# Fitting an antibody to a Geobacteraceae PAC domain-containing protein

A tryptophan on a β-strand is the landmark of this site on the target, a PAC domain-containing protein from Geobacteraceae. The binder is an antibody Fv. Every structure here, and every gain, loss or tie, is a computational estimate rather than a measurement.

Target: MSWTAEKPTAAGKYWYDPNGHHKEGRQKHELRIVAIRPDANGNLVALLHGIADTSPIETLNGDWFGPLNPPV

Starting Fv: VH: QVQLVESGGGVVQPGRSLRLSCAASGFTYDFGDEHWVRQAPGKGLEWVAVMGDDESNKDYVDSVKGRFTISRDNSKNTLYLQMNRLRAEDTAVYYCAREELRFIEDEEEDSYDVDLVWGQGTTVTVSS VL: DIQMTQSPSSLSASVGDRVTITCRASQGISNFLGWYQQKPGKAPKRLIYAASRLESGVPSRFSGSGSGTEFTLTISSVQPEDFVTYYCLQLYNNPLTFGGGTKVEIK

A model of the two together, with the target as the first chain:
Amino acid sequence: MSWTAEKPTAAGKYWYDPNGHHKEGRQKHELRIVAIRPDANGNLVALLHGIADTSPIETLNGDWFGPLNPPV
Amino acid sequence: QVQLVESGGGVVQPGRSLRLSCAASGFTYDFGDEHWVRQAPGKGLEWVAVMGDDESNKDYVDSVKGRFTISRDNSKNTLYLQMNRLRAEDTAVYYCAREELRFIEDEEEDSYDVDLVWGQGTTVTVSS
Amino acid sequence: DIQMTQSPSSLSASVGDRVTITCRASQGISNFLGWYQQKPGKAPKRLIYAASRLESGVPSRFSGSGSGTEFTLTISSVQPEDFVTYYCLQLYNNPLTFGGGTKVEIK
């Protein structure tokens, strides 16, 4: 599994790097877990920690690693 | 820094109910799955139930299906296990555990770690 | 479900002995395996993660190896505090499953 700039196409949990710092191999990583889920119309939206409203996936233009763990 | 504290254990007769609680503190909410794991006296560890980060994703070990219910109150940051129709074989120490995901950088292939943060356990004894 | 077969269920050792504990998974789990130590009356404590990586603060006499289906925990020179019970745990897929445990006893 490797990092990609391609946005997720499946629901699940992903590591997200908004600034691409993972490429530098430094402790300055700003990696976060993002949950990707379908909305009522089947479009994928993002849930971020501490943010109540979903975000359109097209607004998240960093790098992705996943999907993680199969769902229960 | 992170901590899980179970409560609600006790001694009850067969057929009765108990509700276990697991209060969490110190976590940066990272969409980790939450689990109940039990250990009967002198026995090994047994997974009991899971609550996914989406509350609709629940699962149980076969021996407790229909009797136990896992749930969460996000306003109290607390996980619950409702245990109905208790049996002698449910006697155990019950642990809650929460997944914590960590990224692993590796020159050959990056990966991730799934850690469990454990509570100290609460004891349930079901006896006549 | 993924079954974890841990062996031996118990063993006797003297201080300074090399101890080896094995787990076999019923299907491939890559490196999603942890080794846990449990002292009486306490919750399990992780020693090894990702099959082979030493947890922070864990003595270097503990080591893990393996990937896929076969995994080994080694204690290079058993110390008095190590005579407790050890479990493997697969974290590849739900439900999480544990090995049956290995009690390390003083000879």

Numbering runs sequentially along each chain, without an antibody scheme. Binder residues carry VH or VL, and unprefixed residues are the target's. Each trial modifies the incumbent, the best design so far.

## Trial 1: VH Asn57→Ser + VH Glu109→Tyr + VH Tyr112→Phe

VH Asn57 in CDR-H2 grazes Val72. In CDR-H3, VH Glu109 hydrogen-bonds to the Met1 backbone, while VH Tyr112 rests on Leu68 and hydrogen-bonds to Asn69's backbone and side chain. What is modeled here is a triple swap, and it appears to impair binding. No reliable pose emerges. Lost hydrogen bonds are a plausible cause, but this trial cannot apportion blame.

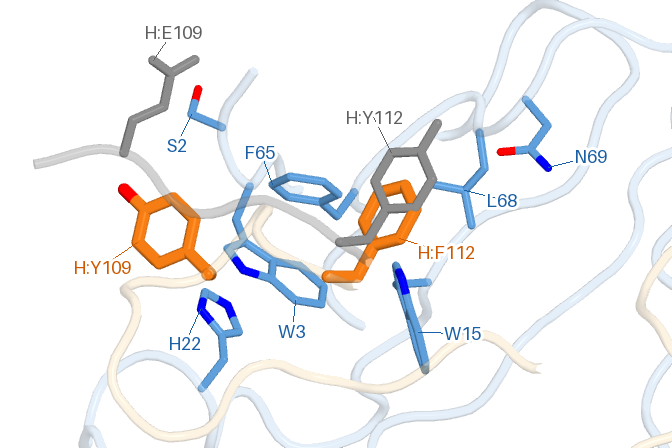
VH Tyr112→Phe and VH Glu109→Tyr overlaid on the incumbent's pose, with old side chains gray, new ones orange, and target residues including Trp3, Leu68 and Asn69 blue. Throughout, dashed lines are the polar contacts of just the one model drawn; some don't hold up in repeat predictions, and the text doesn't count them.

## Trial 2: VL Tyr92→Ala

VL Tyr92 in CDR-L3 has no consistent target contact. The way I read the prediction, alanine is a non-event for binding, and the incumbent stays. The alanine brushes Asn69 and Pro70, and VH Asp53 gains a salt bridge to Lys13. The ring probably contributes little at this stage.

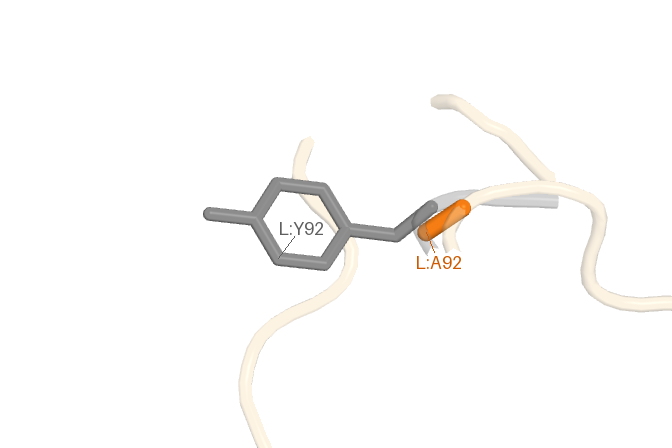
VL Tyr92→Ala, with no target residue near enough to draw.

## Trial 3: VH Phe103→Ile

VH Phe103 in CDR-H3 nestles against Trp3, Trp15, Leu31 and Phe65. Compared with the incumbent, isoleucine is predicted to reduce affinity sharply. The complex cannot be placed with confidence, but I suspect a short, branched side chain cannot cover this largely aromatic patch as a flat ring does.

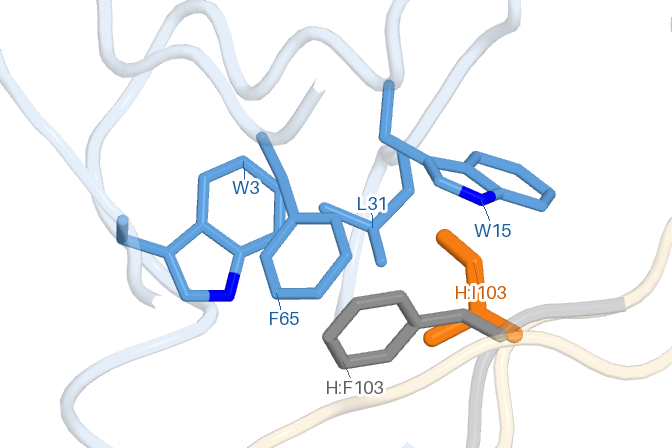
VH Phe103→Ile overlaid on the incumbent's pose, among Trp3, Trp15, Leu31 and Phe65.

## Trial 4: VH Tyr112→Phe

This swap removes only the hydroxyl from VH Tyr112, the partner of Leu68 and Asn69. Modeled alone, it appears to impair binding. Although the pose is uncertain, phenylalanine keeps the ring and cannot make the hydroxyl's hydrogen bonds, which suggests that the link to Asn69 matters.

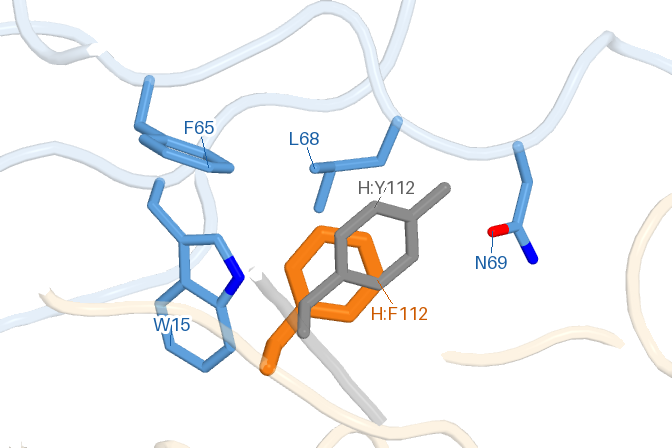
VH Tyr112→Phe overlaid on the incumbent's pose, beside Trp15, Phe65, Leu68 and Asn69.

## Trial 5: VH Phe103→Leu

Leucine now replaces the ring that meets Trp3, Trp15, Leu31 and Phe65. As I see it, this is a predicted loss for binding, though milder than with isoleucine. There is no dependable structure to inspect. Leucine branches farther from the backbone and may mimic phenylalanine better, yet hydrophobicity alone seems insufficient.

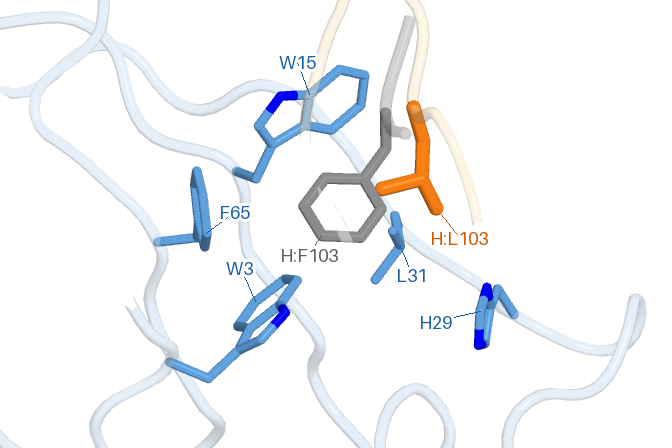
VH Phe103→Leu overlaid on the incumbent's pose, among Trp3, Trp15, His29, Leu31 and Phe65.

## Trial 6: VH Asp33→Gln + VH Asp53→Asn + VH Glu105→Ser

VH Asp33 in CDR-H1 forms a salt bridge with Lys13, as VH Asp53 in CDR-H2 does with Arg37. VH Glu105 in CDR-H3 skims Gly25 and Arg26. Neutralizing all three is predicted to reduce affinity greatly relative to the incumbent. The binding geometry is unresolved. Removing both salt bridges together could explain the drop, without showing that either is indispensable.

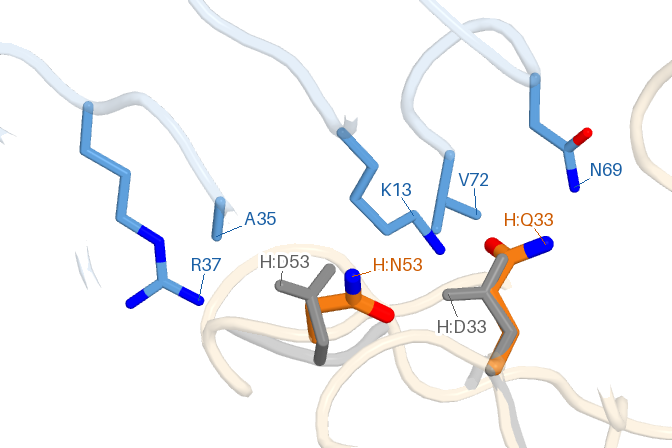
VH Asp33→Gln and VH Asp53→Asn overlaid on the incumbent's pose, near Lys13, Ala35 and Arg37.

## Trial 7: VH Phe31→Leu + VH Phe103→Ile + VH Val114→Ile

VH Phe31 in CDR-H1 lies against Ala35, Leu47 and Leu48, and its backbone hydrogen-bonds to Lys13. In CDR-H3, VH Phe103 occupies the aromatic patch and VH Val114 just reaches Asn69. The modeled combination appears to weaken binding, and it yields no trustworthy pose. Losing two rings probably costs packing, though the contacts do not explain why this fares less badly than VH Phe103→Ile alone.

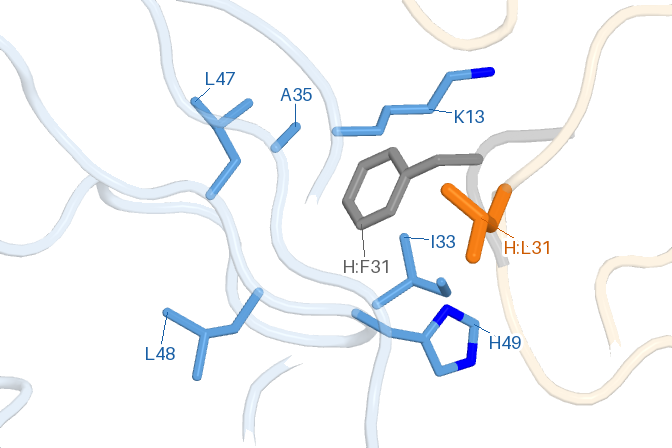
VH Phe31→Leu overlaid on the incumbent's pose, near Lys13, Ala35, Leu47 and Leu48.

## Trial 8: VH Tyr112→Glu

Glutamate replaces the tyrosine that contacts Leu68 and bonds to Asn69. I read this as a computed loss for binding. With no settled pose, I can only infer that a carboxylate, though able to accept hydrogen bonds, is a poor substitute for a ring beside leucine.

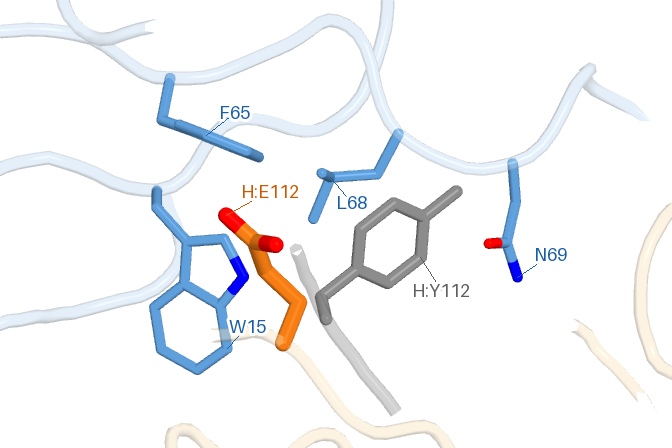
VH Tyr112→Glu overlaid on the incumbent's pose, beside Trp15, Phe65, Leu68 and Asn69.

## Trial 9: VH Leu101→Phe

VH Leu101 in CDR-H3 leans on Ile33. Compared with the incumbent, phenylalanine is predicted to enhance affinity, and it is carried forward.

The ring keeps Ile33 and also reaches Trp15 and Leu68. Elsewhere, VH Asp53 gains a salt bridge to Lys13 and VL Tyr92 settles against Asn69. In exchange, VH Val50 leaves Val72, VH Asp110 loses its hydrogen bond to Trp3, and VH Tyr112 loses the one to Asn69's side chain. Broader hydrophobic coverage presumably outweighs these costs.

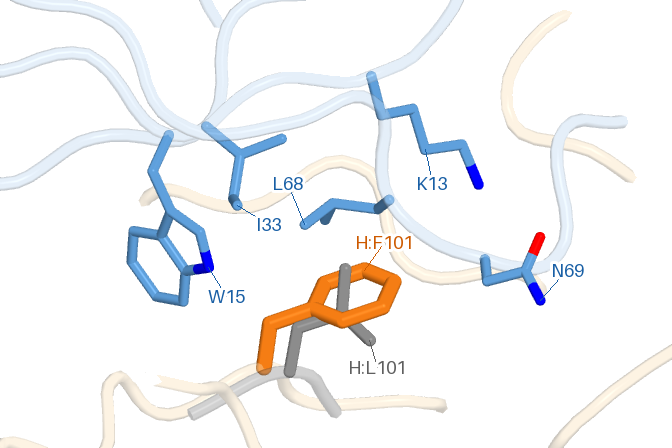
VH Leu101→Phe with Lys13, Trp15, Ile33, Leu68 and Asn69.

## Trial 10: VH Asp30→Leu + VH Glu105→His + VH Val114→Gly

In the new incumbent, VH Asp30 in CDR-H1 sits against Ile33, VH Glu105 grazes His22 and Gly25, and VH Val114 brushes Asn69. Modeled together, these swaps appear to impair binding severely. No convincing pose results, and such modest contacts do not explain so large a loss. Glycine might loosen CDR-H3, but its effect is not isolated.

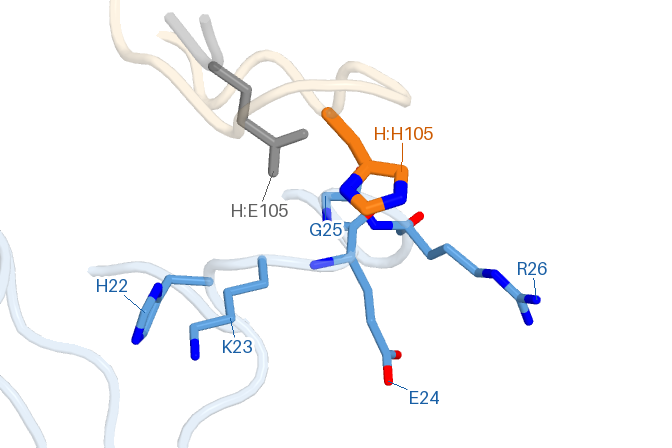
VH Glu105→His overlaid on the incumbent's pose, beside the stretch from His22 to Arg26.

## Trial 11: VH Glu109→Trp

VH Glu109 hydrogen-bonds to the backbone of Met1, at the start of the target chain. To my eye, tryptophan is a large predicted loss for binding. Its placement is unknown, but a bulky indole cannot accept a hydrogen bond as a carboxylate does, which may be the problem.

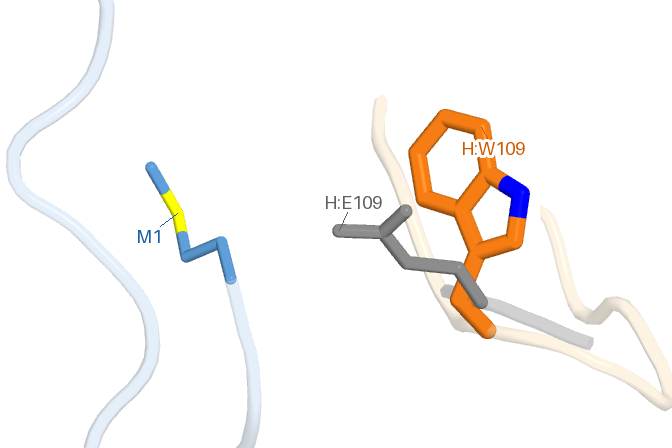
VH Glu109→Trp overlaid on the incumbent's pose, next to Met1.

## Trial 12: VH Asp53→Tyr

VH Asp53 now forms salt bridges with Lys13 and Arg37. Against the incumbent, tyrosine is predicted to enhance affinity, and the swap is kept.

The ring lies against Lys13, Ala35 and Val72. VL Tyr92 gains a hydrogen bond from its backbone to Asn69, while VH Phe31 stops packing against Lys13. Salt bridges carry a cost in stripping water from charges, so covering nonpolar surface may be the better bargain here.

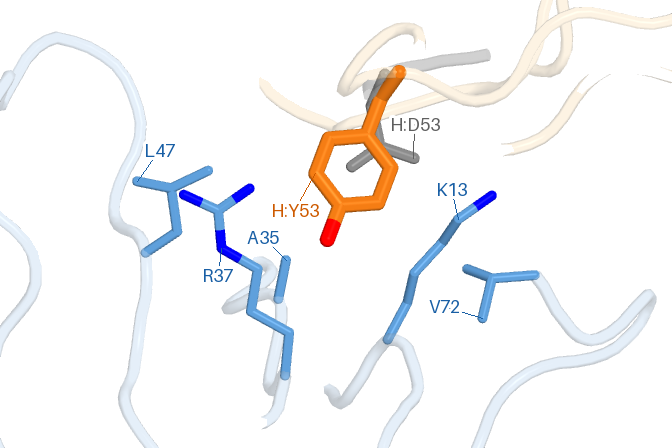
VH Asp53→Tyr with Lys13, Ala35, Arg37, Leu47 and Val72.

## Trial 13: VH Arg102→Ser

VH Arg102 in CDR-H3 makes only glancing contact with Trp15. What is modeled is a much shorter, uncharged side chain, and it appears to leave binding essentially unaffected. The incumbent stands. Serine touches Trp15 just as lightly, suggesting that neither length nor charge matters much here.

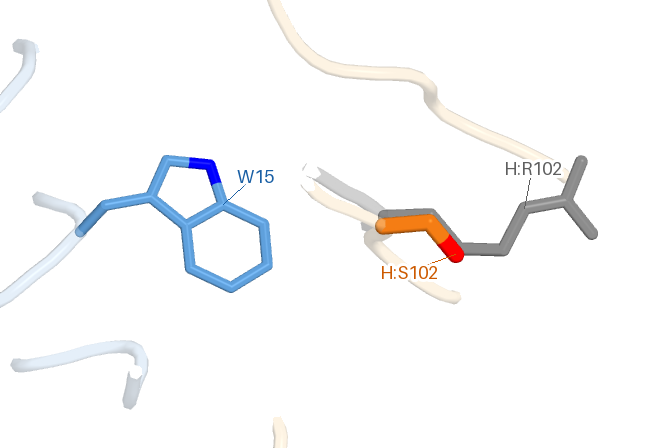
VH Arg102→Ser next to Trp15.

## Trial 14: VH Phe31→Glu

VH Phe31 by now spans Ile33, Ala35, Leu47, Leu48 and His49, with its backbone still bonded to Lys13. The way I see it, glutamate is a predicted loss for binding. It retains Ile33 and His49 and hydrogen-bonds to the His49 backbone, but gives up the other contacts. That new bond apparently cannot repay the lost hydrophobic packing.

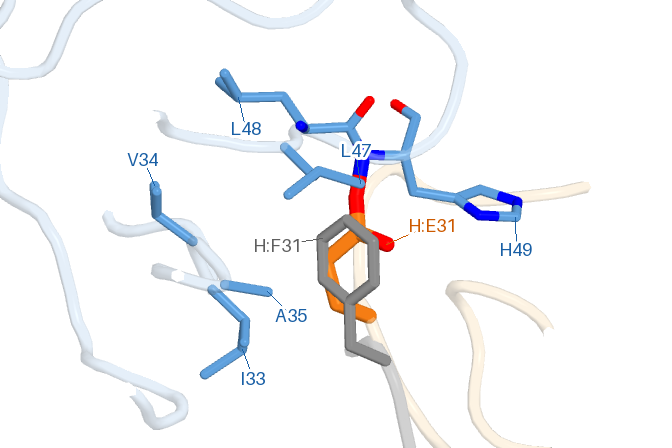
VH Phe31→Glu with Ile33, Ala35, Leu47, Leu48 and His49.

## Trial 15: VH Tyr112→Lys

In this incumbent, VH Tyr112 contacts Trp15, Phe65 and Leu68 and again bonds to both the backbone and side chain of Asn69. By comparison, lysine is predicted to reduce affinity steeply. No firm pose is available, but together with phenylalanine and glutamate, it suggests that this position needs both ring and hydroxyl.

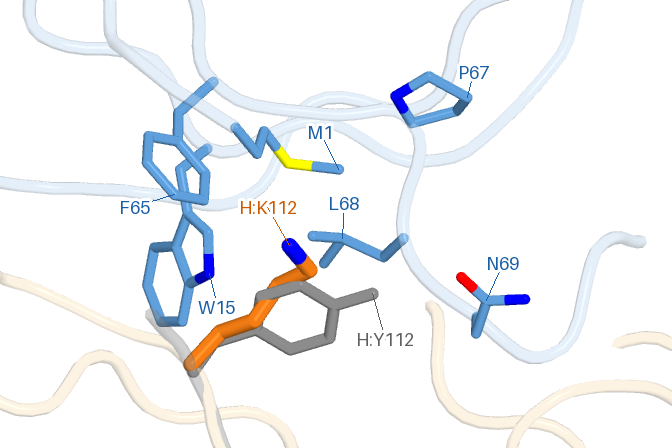
VH Tyr112→Lys overlaid on the incumbent's pose, near Trp15, Phe65, Leu68 and Asn69.

## Trial 16: VH Arg102→Ser + VH Glu105→Ser + VL Phe32→Ile

VH Arg102 skims Trp15, VH Glu105 rests against Lys28, and VL Phe32 in CDR-L1 meets Asn69. The modeled trio appears to enhance binding, and all three swaps are kept.

VH Ser102 still skims Trp15, VH Ser105 only grazes Lys28, and VL Ile32 stays against Asn69, so the contacts do not explain the gain. VH Arg102→Ser is neutral alone, which points to the other swaps or to the combination.

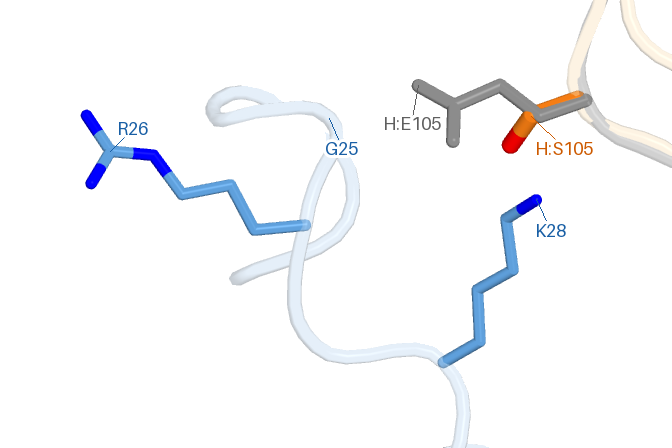
VH Glu105→Ser with Gly25, Arg26 and Lys28.

## What this target wants

The best design comes from trial 16 and carries VH Asp53→Tyr + VH Leu101→Phe + VH Arg102→Ser + VH Glu105→Ser + VL Phe32→Ile. It is predicted to bind far better than the start, with moderate confidence in the modeled interface.

Final Fv: VH: QVQLVESGGGVVQPGRSLRLSCAASGFTYDFGDEHWVRQAPGKGLEWVAVMGYDESNKDYVDSVKGRFTISRDNSKNTLYLQMNRLRAEDTAVYYCAREEFSFISDEEEDSYDVDLVWGQGTTVTVSS VL: DIQMTQSPSSLSASVGDRVTITCRASQGISNILGWYQQKPGKAPKRLIYAASRLESGVPSRFSGSGSGTEFTLTISSVQPEDFVTYYCLQLYNNPLTFGGGTKVEIK

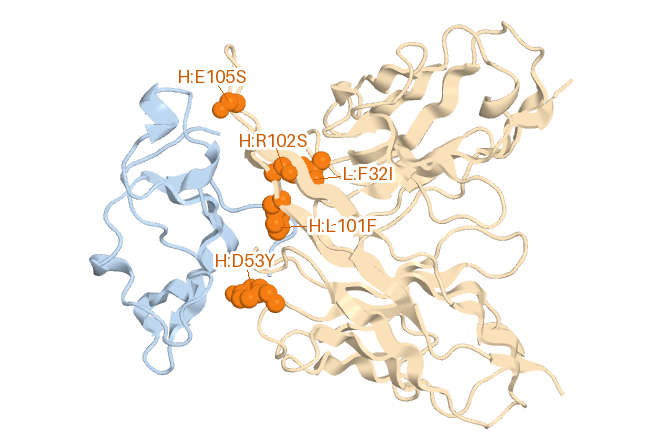
The whole final complex, with the target pale blue, the binder pale orange and side chains that differ from the start as orange spheres.

The predictions favor an aromatic CDR-H3 gathered around Trp15. VH Phe103 covers the patch formed with Trp3, Leu31 and Phe65, VH Phe101 spans Ile33 and Leu68, and VH Tyr112 combines ring packing with hydrogen bonds to Asn69. They also favor rings at VH Phe31, over Ala35, Leu47 and Leu48, and at VH Tyr53, against Lys13, Ala35 and Val72.

Acidic side chains complete the modeled interface. VH Glu109 bonds to the Met1 backbone, VH Asp33 and VH Glu99 pair with Lys13, VH Asp54 pairs with Arg37, and VH Asp110 again bonds to Trp3. Of these, only VH Glu109 is tested alone.

On these predictions, avoid aliphatic replacements for VH Phe103, a charge or a missing hydroxyl at VH Tyr112, an acid at VH Phe31, a bulky ring at VH Glu109, and neutralizing several acids at once. VH position 102 looks more forgiving, accepting either arginine or serine.